The target is the CRISPR-associated endoribonuclease Cas2 from Marichromatium.

Target sequence: MARKQLFLLAYDIADDGRRNRVHREATDLGIALQYSVFLIPATVAEIDRFVVLIGGIIDQRADDIRVYPLPSRLEVWRRGRQSLPAGMALEMDGPLGDAVSRLVGNRELD

Starting minibinder: SVNLYSADGFVFLEFDGQFILAFKEDPENLDLVIDILKDILKKTKDPEERKQIKQMIEIVKKLKQ

Here is the predicted structure of the unmutated complex.
């Protein structure tokens, strides 16, 4: 019933305390792609609850938070040997995996 | 840092040399990539990185033609 999908969270928070709190909440749900950009596997209900939680932390006038629903057929790849969190798609073999290998160097993708 | 690649009907966003998001080249996905890059640009301070991200946005816009 409740289908997980991928969301991209990007935030720019002015206050160190609020930023640390948002970072902790985001880390509980997903992984950091880079500073203040997270990949979150979640149902729509889960992401909605997260947005409410963060809304209680941020200063609406000073802070910016964006959540993007990612395409259902998005492929996610990770260099190195660390596994992706549960609920994220990883396809190493197949047409897309082949294209990624040609583009970014194949011995770095696992 | 963020890098952009285009190949075989896909656009790739690579984050910190570690994570790659692969988007099929259709208008909705290309608009999404542009929005994401604009958000990253807004919080990027380094002038060289900002220049590179602006160039990435222009590349994706041309792919939409």

Nothing here is measured: every structure and every effect on binding is a model's prediction.

How is the binder change D39→R expected to bind, relative to the starting design, our incumbent?

Prediction: Likely much impaired. In the binder's first helix, D39 forms a salt bridge with target R66 and a hydrogen bond to target Y68. The variant cannot be docked reliably, plausibly because arginine sets a positive charge against R66.

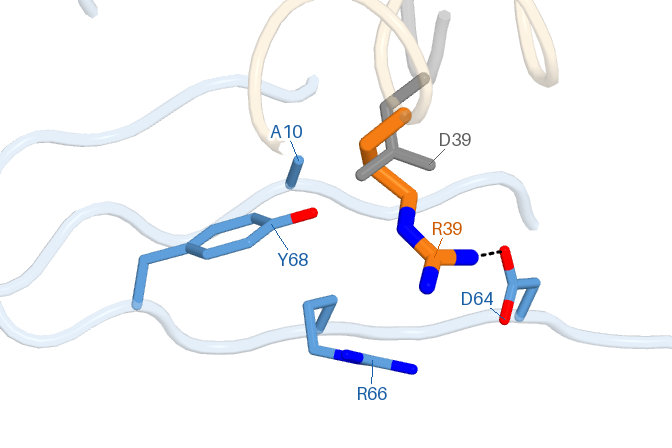
D39→R beside target D64, R66 and Y68, with the old side chain gray, the new one orange and the target's residues blue. Here and below, any dashes link polar atoms that lie close in one sampled model; only those that persist from model to model count as bonds in the text.

Is F19→T an improvement over the incumbent?

Prediction: Yes, an improvement. On the binder's third strand, F19 rests against target I31, L33 and R78. Threonine gives up I31, keeps the others and hydrogen-bonds to R78, suggesting that a small hydroxyl-bearing side chain suits this partly polar spot. Binder L21 also gains contact with target L39. This variant becomes the incumbent.

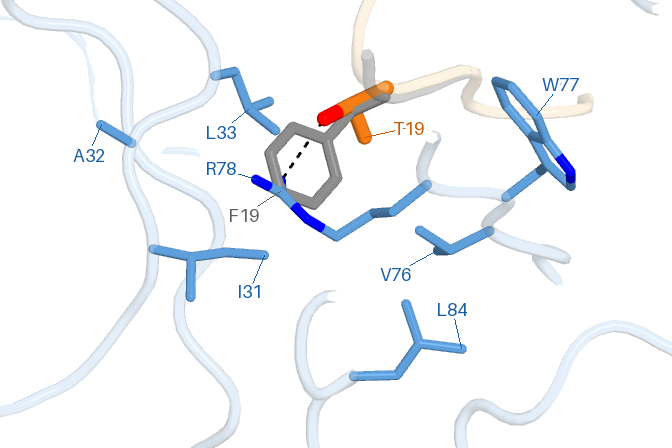
F19→T near target I31, L33 and R78.

What affinity change is expected for D35→P?

Prediction: A decrease. Binder D35, in the first helix, only grazes target Y68. Proline lies against that ring and its backbone hydrogen-bonds to it, but binder T19 loses its packing against target R78. Proline may strain the helix by more than the added contact repays.

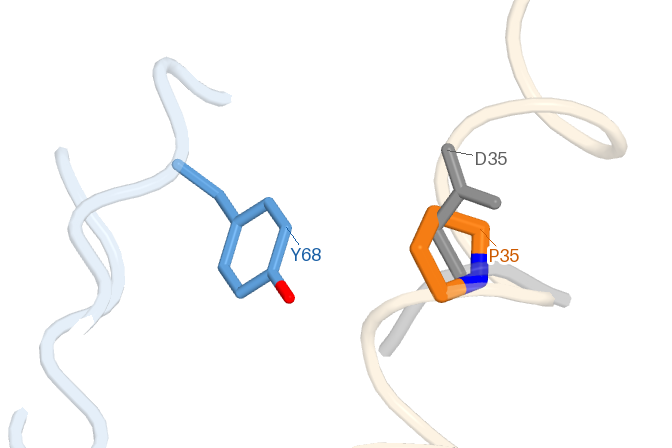
D35→P beside target Y68.

How should T19→L affect complex formation?

Prediction: Complex formation is strongly disfavoured. No dependable binding arrangement emerges. Leucine lacks the hydroxyl that bonds to target R78, though that is probably only part of the explanation, since the original phenylalanine docks without one.

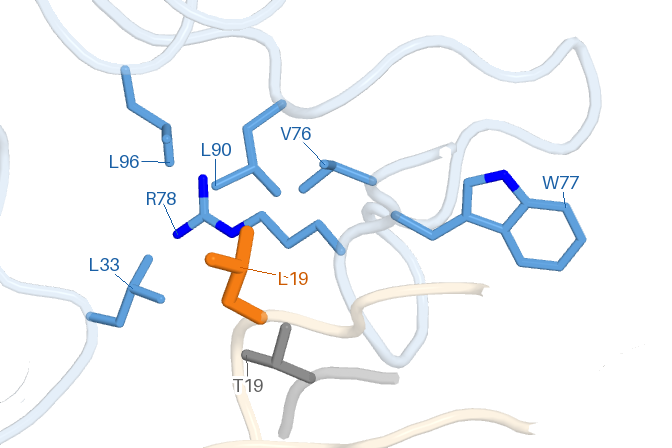
T19→L near target L33, V76 and R78.

With F10→N and L21→I together, does the binder become less sticky?

Prediction: Yes, far less sticky. On the second strand, N10 still meets target L96. On the third, I21 keeps target L74 and V76 but loses L39, while binder T19 loses packing with target R78 and binder F23 with target L70. The strand may sit less snugly, but neither change can be blamed individually.

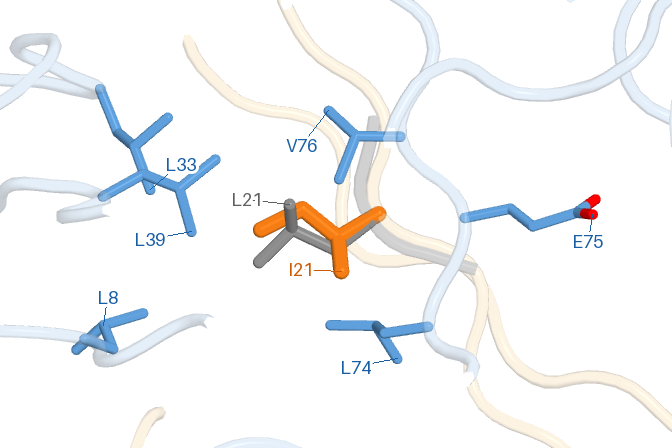
L21→I among target L39, L74 and V76.

Does D35→M reduce the binder's hold on the target?

Prediction: Yes, the hold is reduced. Methionine leans on target Y68, which aspartate hardly reaches. The contacts do not explain the loss, but as with proline, more contact here does not bring a better prediction.

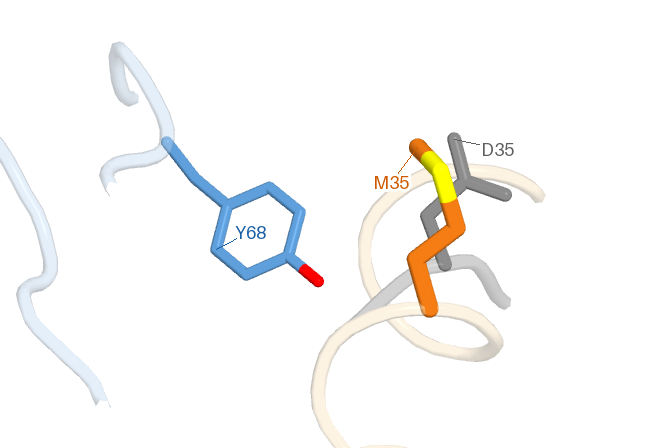
D35→M beside target Y68.

How do T19→E and I20→K together compare with the incumbent?

Prediction: Binding is likely much impaired. The model cannot settle on a complex. Binder T19 bonds to target R78, while binder I20 pairs its backbone with target W77 and lies against that residue. Charges may fit poorly along this closely paired strand, though their separate effects are unknown.

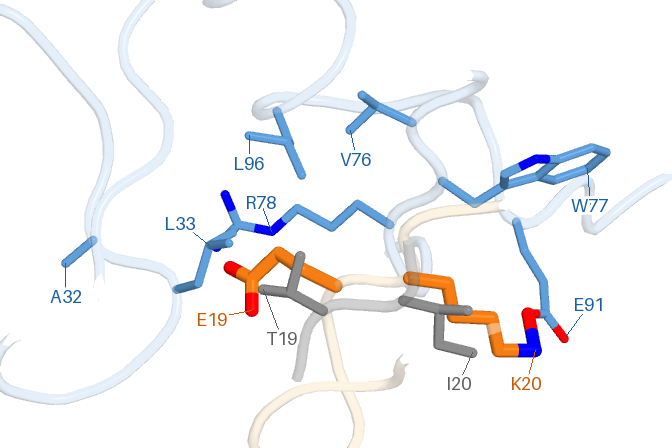
T19→E and I20→K near target L33, W77 and R78.

Does I36→Q improve on the incumbent?

Prediction: No, it is a large step backward. From the first helix, I36 nestles against target L8 and Y68. With glutamine the docking becomes uncertain, probably because a polar amide is a poor partner for this hydrophobic patch.

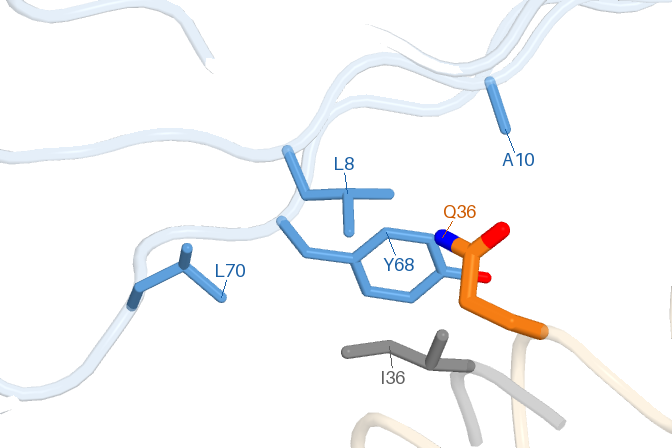
I36→Q, laid onto the earlier design's pose, near target L8 and Y68.

What happens to affinity with Y5→V and L21→V?

Prediction: A large decrease. Y5, on the first strand, touches target L103 and hydrogen-bonds to target R107, while L21 reaches target L39, L74 and V76. The variant has no trustworthy placement. Both side chains shrink, so lost reach is a reasonable guess, but it could matter at either site.

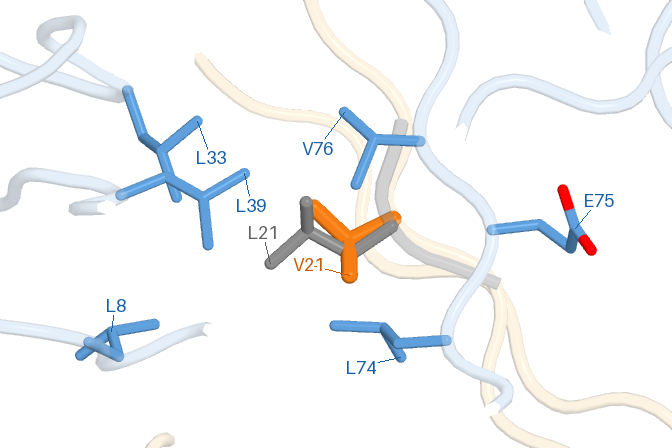
L21→V among target L39, L74 and V76.

What do A22→E and D35→E together do to complex formation?

Prediction: It is strongly disfavoured. Binder A22 pairs its backbone with target E75 and touches target L96, whereas binder D35 only brushes target Y68. No convincing complex forms in the model. A glutamate near E75 could be repelled, although the change at 35 may contribute too.

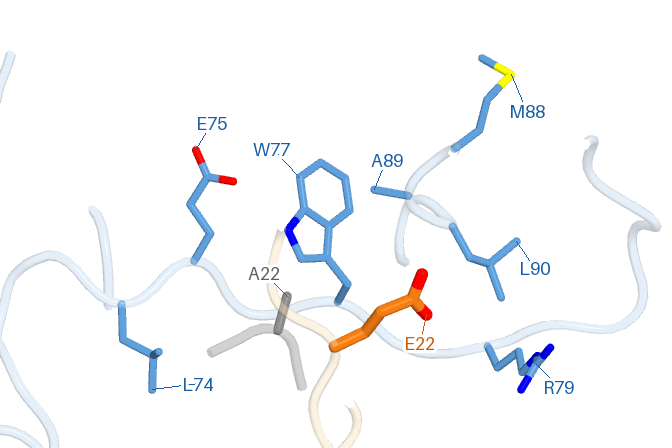
A22→E near target L74, E75 and W77.

Is the binder less sticky with F15→M?

Prediction: Yes, much less sticky. On the second strand, methionine meets target L33 and Q34 just as phenylalanine does. Yet binder I36 loses target L8, and binder D39 loses its hydrogen bond to target Y68. The rigid ring may help seat the binder so that its helix lands properly.

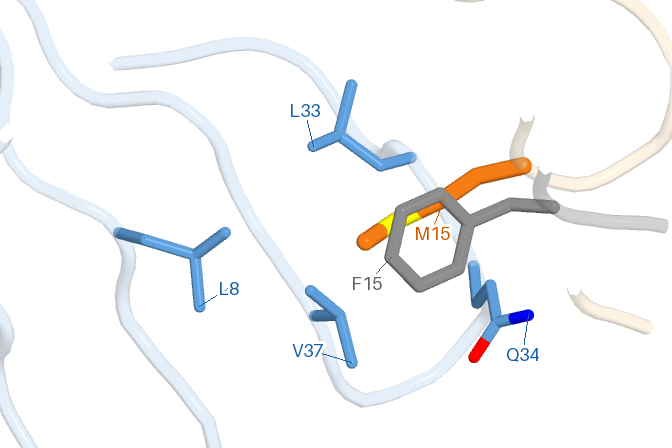
F15→M near target L33, Q34 and V37.

Does F15→L loosen the hold?

Prediction: Yes, the hold is greatly reduced. Leucine is hydrophobic too, but leaves the binder without a reliable position. This suggests that the surface at target L33 and Q34 needs the size or flatness of an aromatic ring.

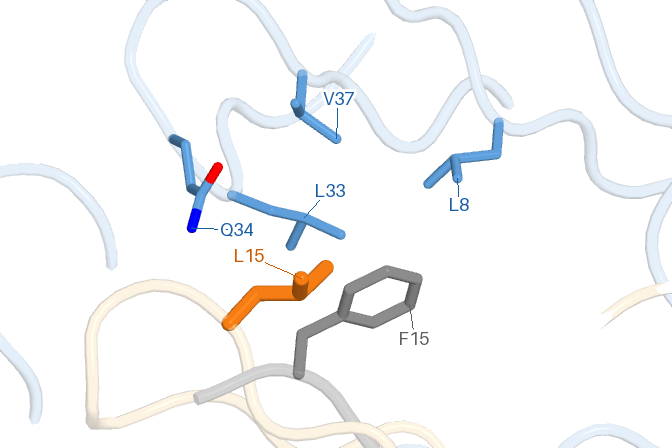
F15→L near target L33, Q34 and V37.

How does a variant with F15→N and K43→Q compare with the incumbent?

Prediction: Binding is likely much impaired. The docking is again unresolved. The ring against target L33 and Q34 is gone, as is the first-helix lysine that touches target A10, Y11 and D12 and forms a salt bridge with target D64. Losing F15 could be enough, so we learn little about position 43.

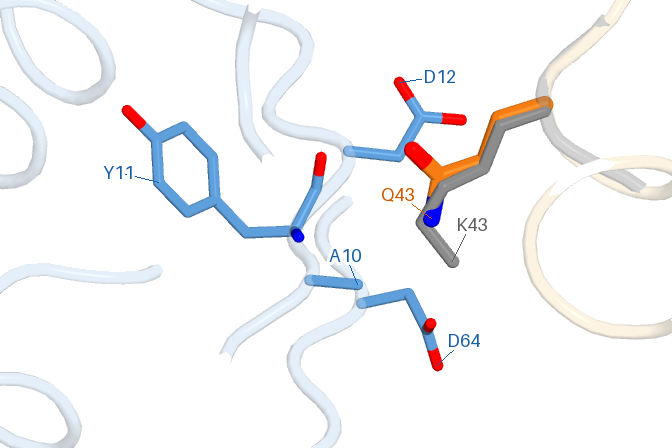
K43→Q, laid onto the earlier design's pose, near target A10, Y11, D12 and D64.

Is K43→I an improvement?

Prediction: Yes, an improvement. Isoleucine gives up the lysine's salt bridge and lies against target D12 and S36. Binder K42 now bridges to target D64 instead, and binder D35 settles against target Y68, although binder L21 loses target L39. With a neighbour supplying the charge, compact packing seems to serve position 43 better. This is the new incumbent.

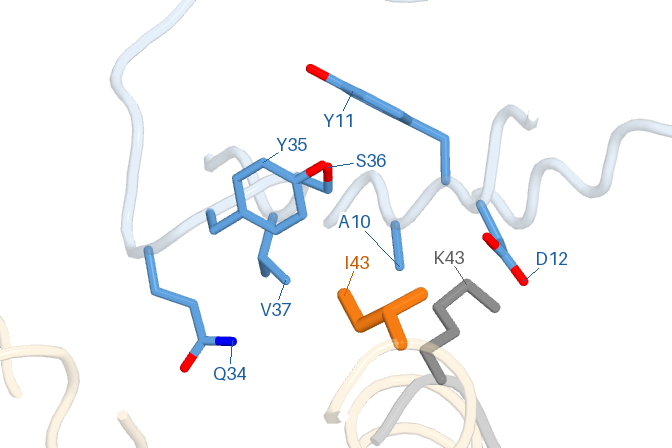
K43→I near target D12, Y35 and S36.

What affinity change should A7→M with F15→L bring?

Prediction: A large decrease. Binder A7, on the first strand, has no lasting contact with the target, and the variant finds no dependable fit. F15→L alone already removes the ring from target L33 and Q34 at great predicted cost, and methionine at 7 offers no rescue.

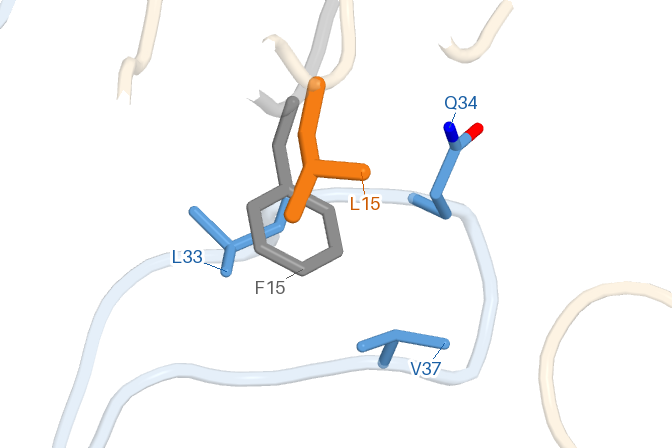
F15→L beside target L33, Q34 and V37.

How do Y5→A and F10→K together affect complex formation?

Prediction: Complex formation is favoured. F10 has no steady partner in the incumbent, whereas lysine forms a salt bridge with target E75. Alanine only skims target L103 and V104, where tyrosine rests on L103, and the bridges from binder D8 to target R102 and binder E14 to target R107 disappear. The new charge pair may outweigh these losses, but neither change is tested alone. Both pass into the incumbent.

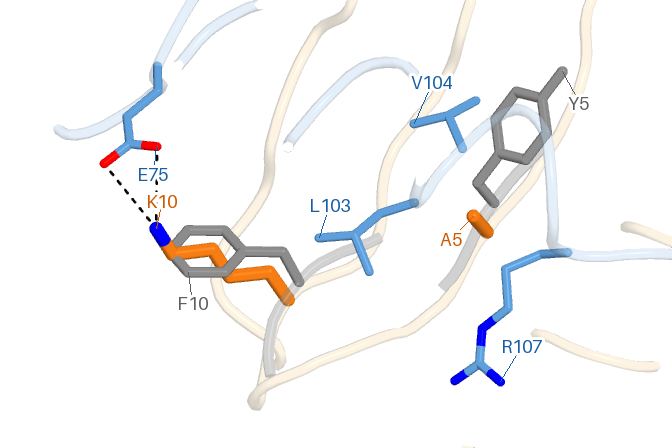
Y5→A and F10→K near target E75, L103, V104 and R107.

With F15→M and D35→Y, does the binder become less sticky?

Prediction: Yes, far less sticky. The model cannot place this variant with any assurance. F15's ring leaves target L33 and Q34, and a bulky tyrosine replaces the aspartate against target Y68. The earlier result for F15→M could account for this, leaving the tyrosine's effect unknown.

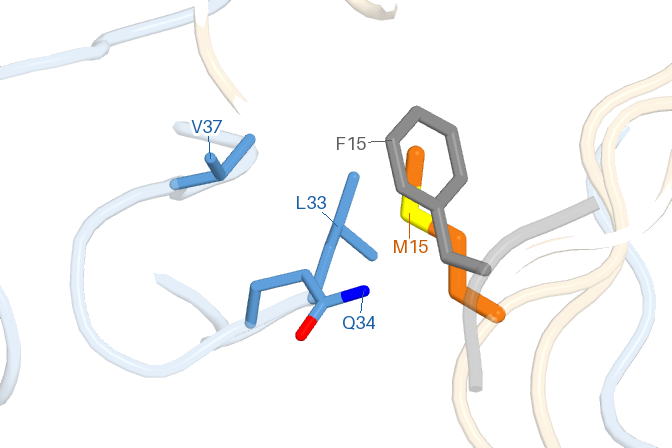
F15→M beside target L33, Q34 and V37.

Do F12→I and I43→L together reduce the hold?

Prediction: No, the hold is about the same. On the second strand, F12 scarcely reaches target V100, while isoleucine meets target L96. Leucine at 43 keeps target D12 and trades target Y35 for S36. These hydrophobic exchanges may each be neutral, or may cancel. The incumbent stays.

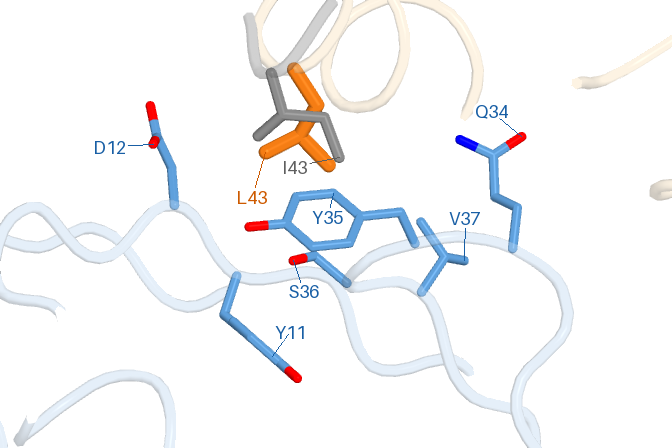
I43→L near target D12, Y35 and S36.

The best design overall carries Y5→A, F10→K, F19→T and K43→I. It is predicted to bind far better than the start, with a confidently modelled interface.

Final sequence: SVNLASADGKVFLEFDGQTILAFKEDPENLDLVIDILKDILKITKDPEERKQIKQMIEIVKKLKQ

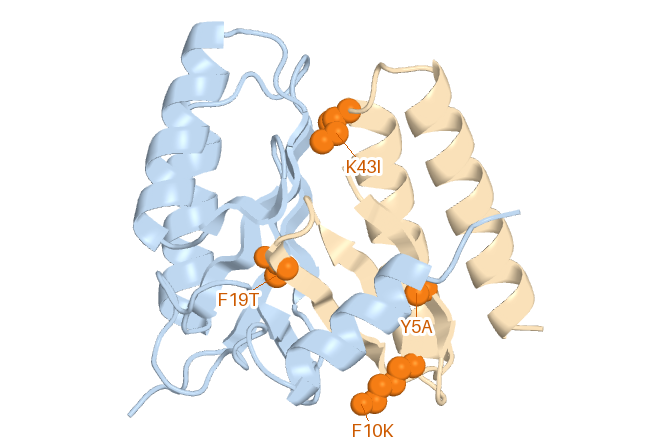
The final complex, with the target pale blue, the binder pale orange and the side chains that differ from the start as orange spheres.

What, then, does this target want? The predictions favour a binder strand whose backbone at Q18, I20 and A22 pairs with target R79, W77 and E75. Along it, they favour threonine at 19 to bond with target R78, and hydrophobic I20, L21 and F23 against target W77, V76 and L74. On the neighbouring strand, they favour the F15 ring against target L33 and Q34. Lysine at 10, facing target E75, is favoured in combination with alanine at 5.

In the binder's helix, the predictions favour hydrophobic I36 against target L8 and Y68, acidic D39 beside target R66 and Y68, and K42 near target D64. They also favour keeping aspartate at 35, with an aliphatic side chain at 43.

They argue against removing the ring at 15, and against leucine at 19, proline or methionine at 35, a polar amide at 36 and arginine at 39. Added charges along the pairing strand and replacements for L21 also look risky, though that evidence comes only from combined changes.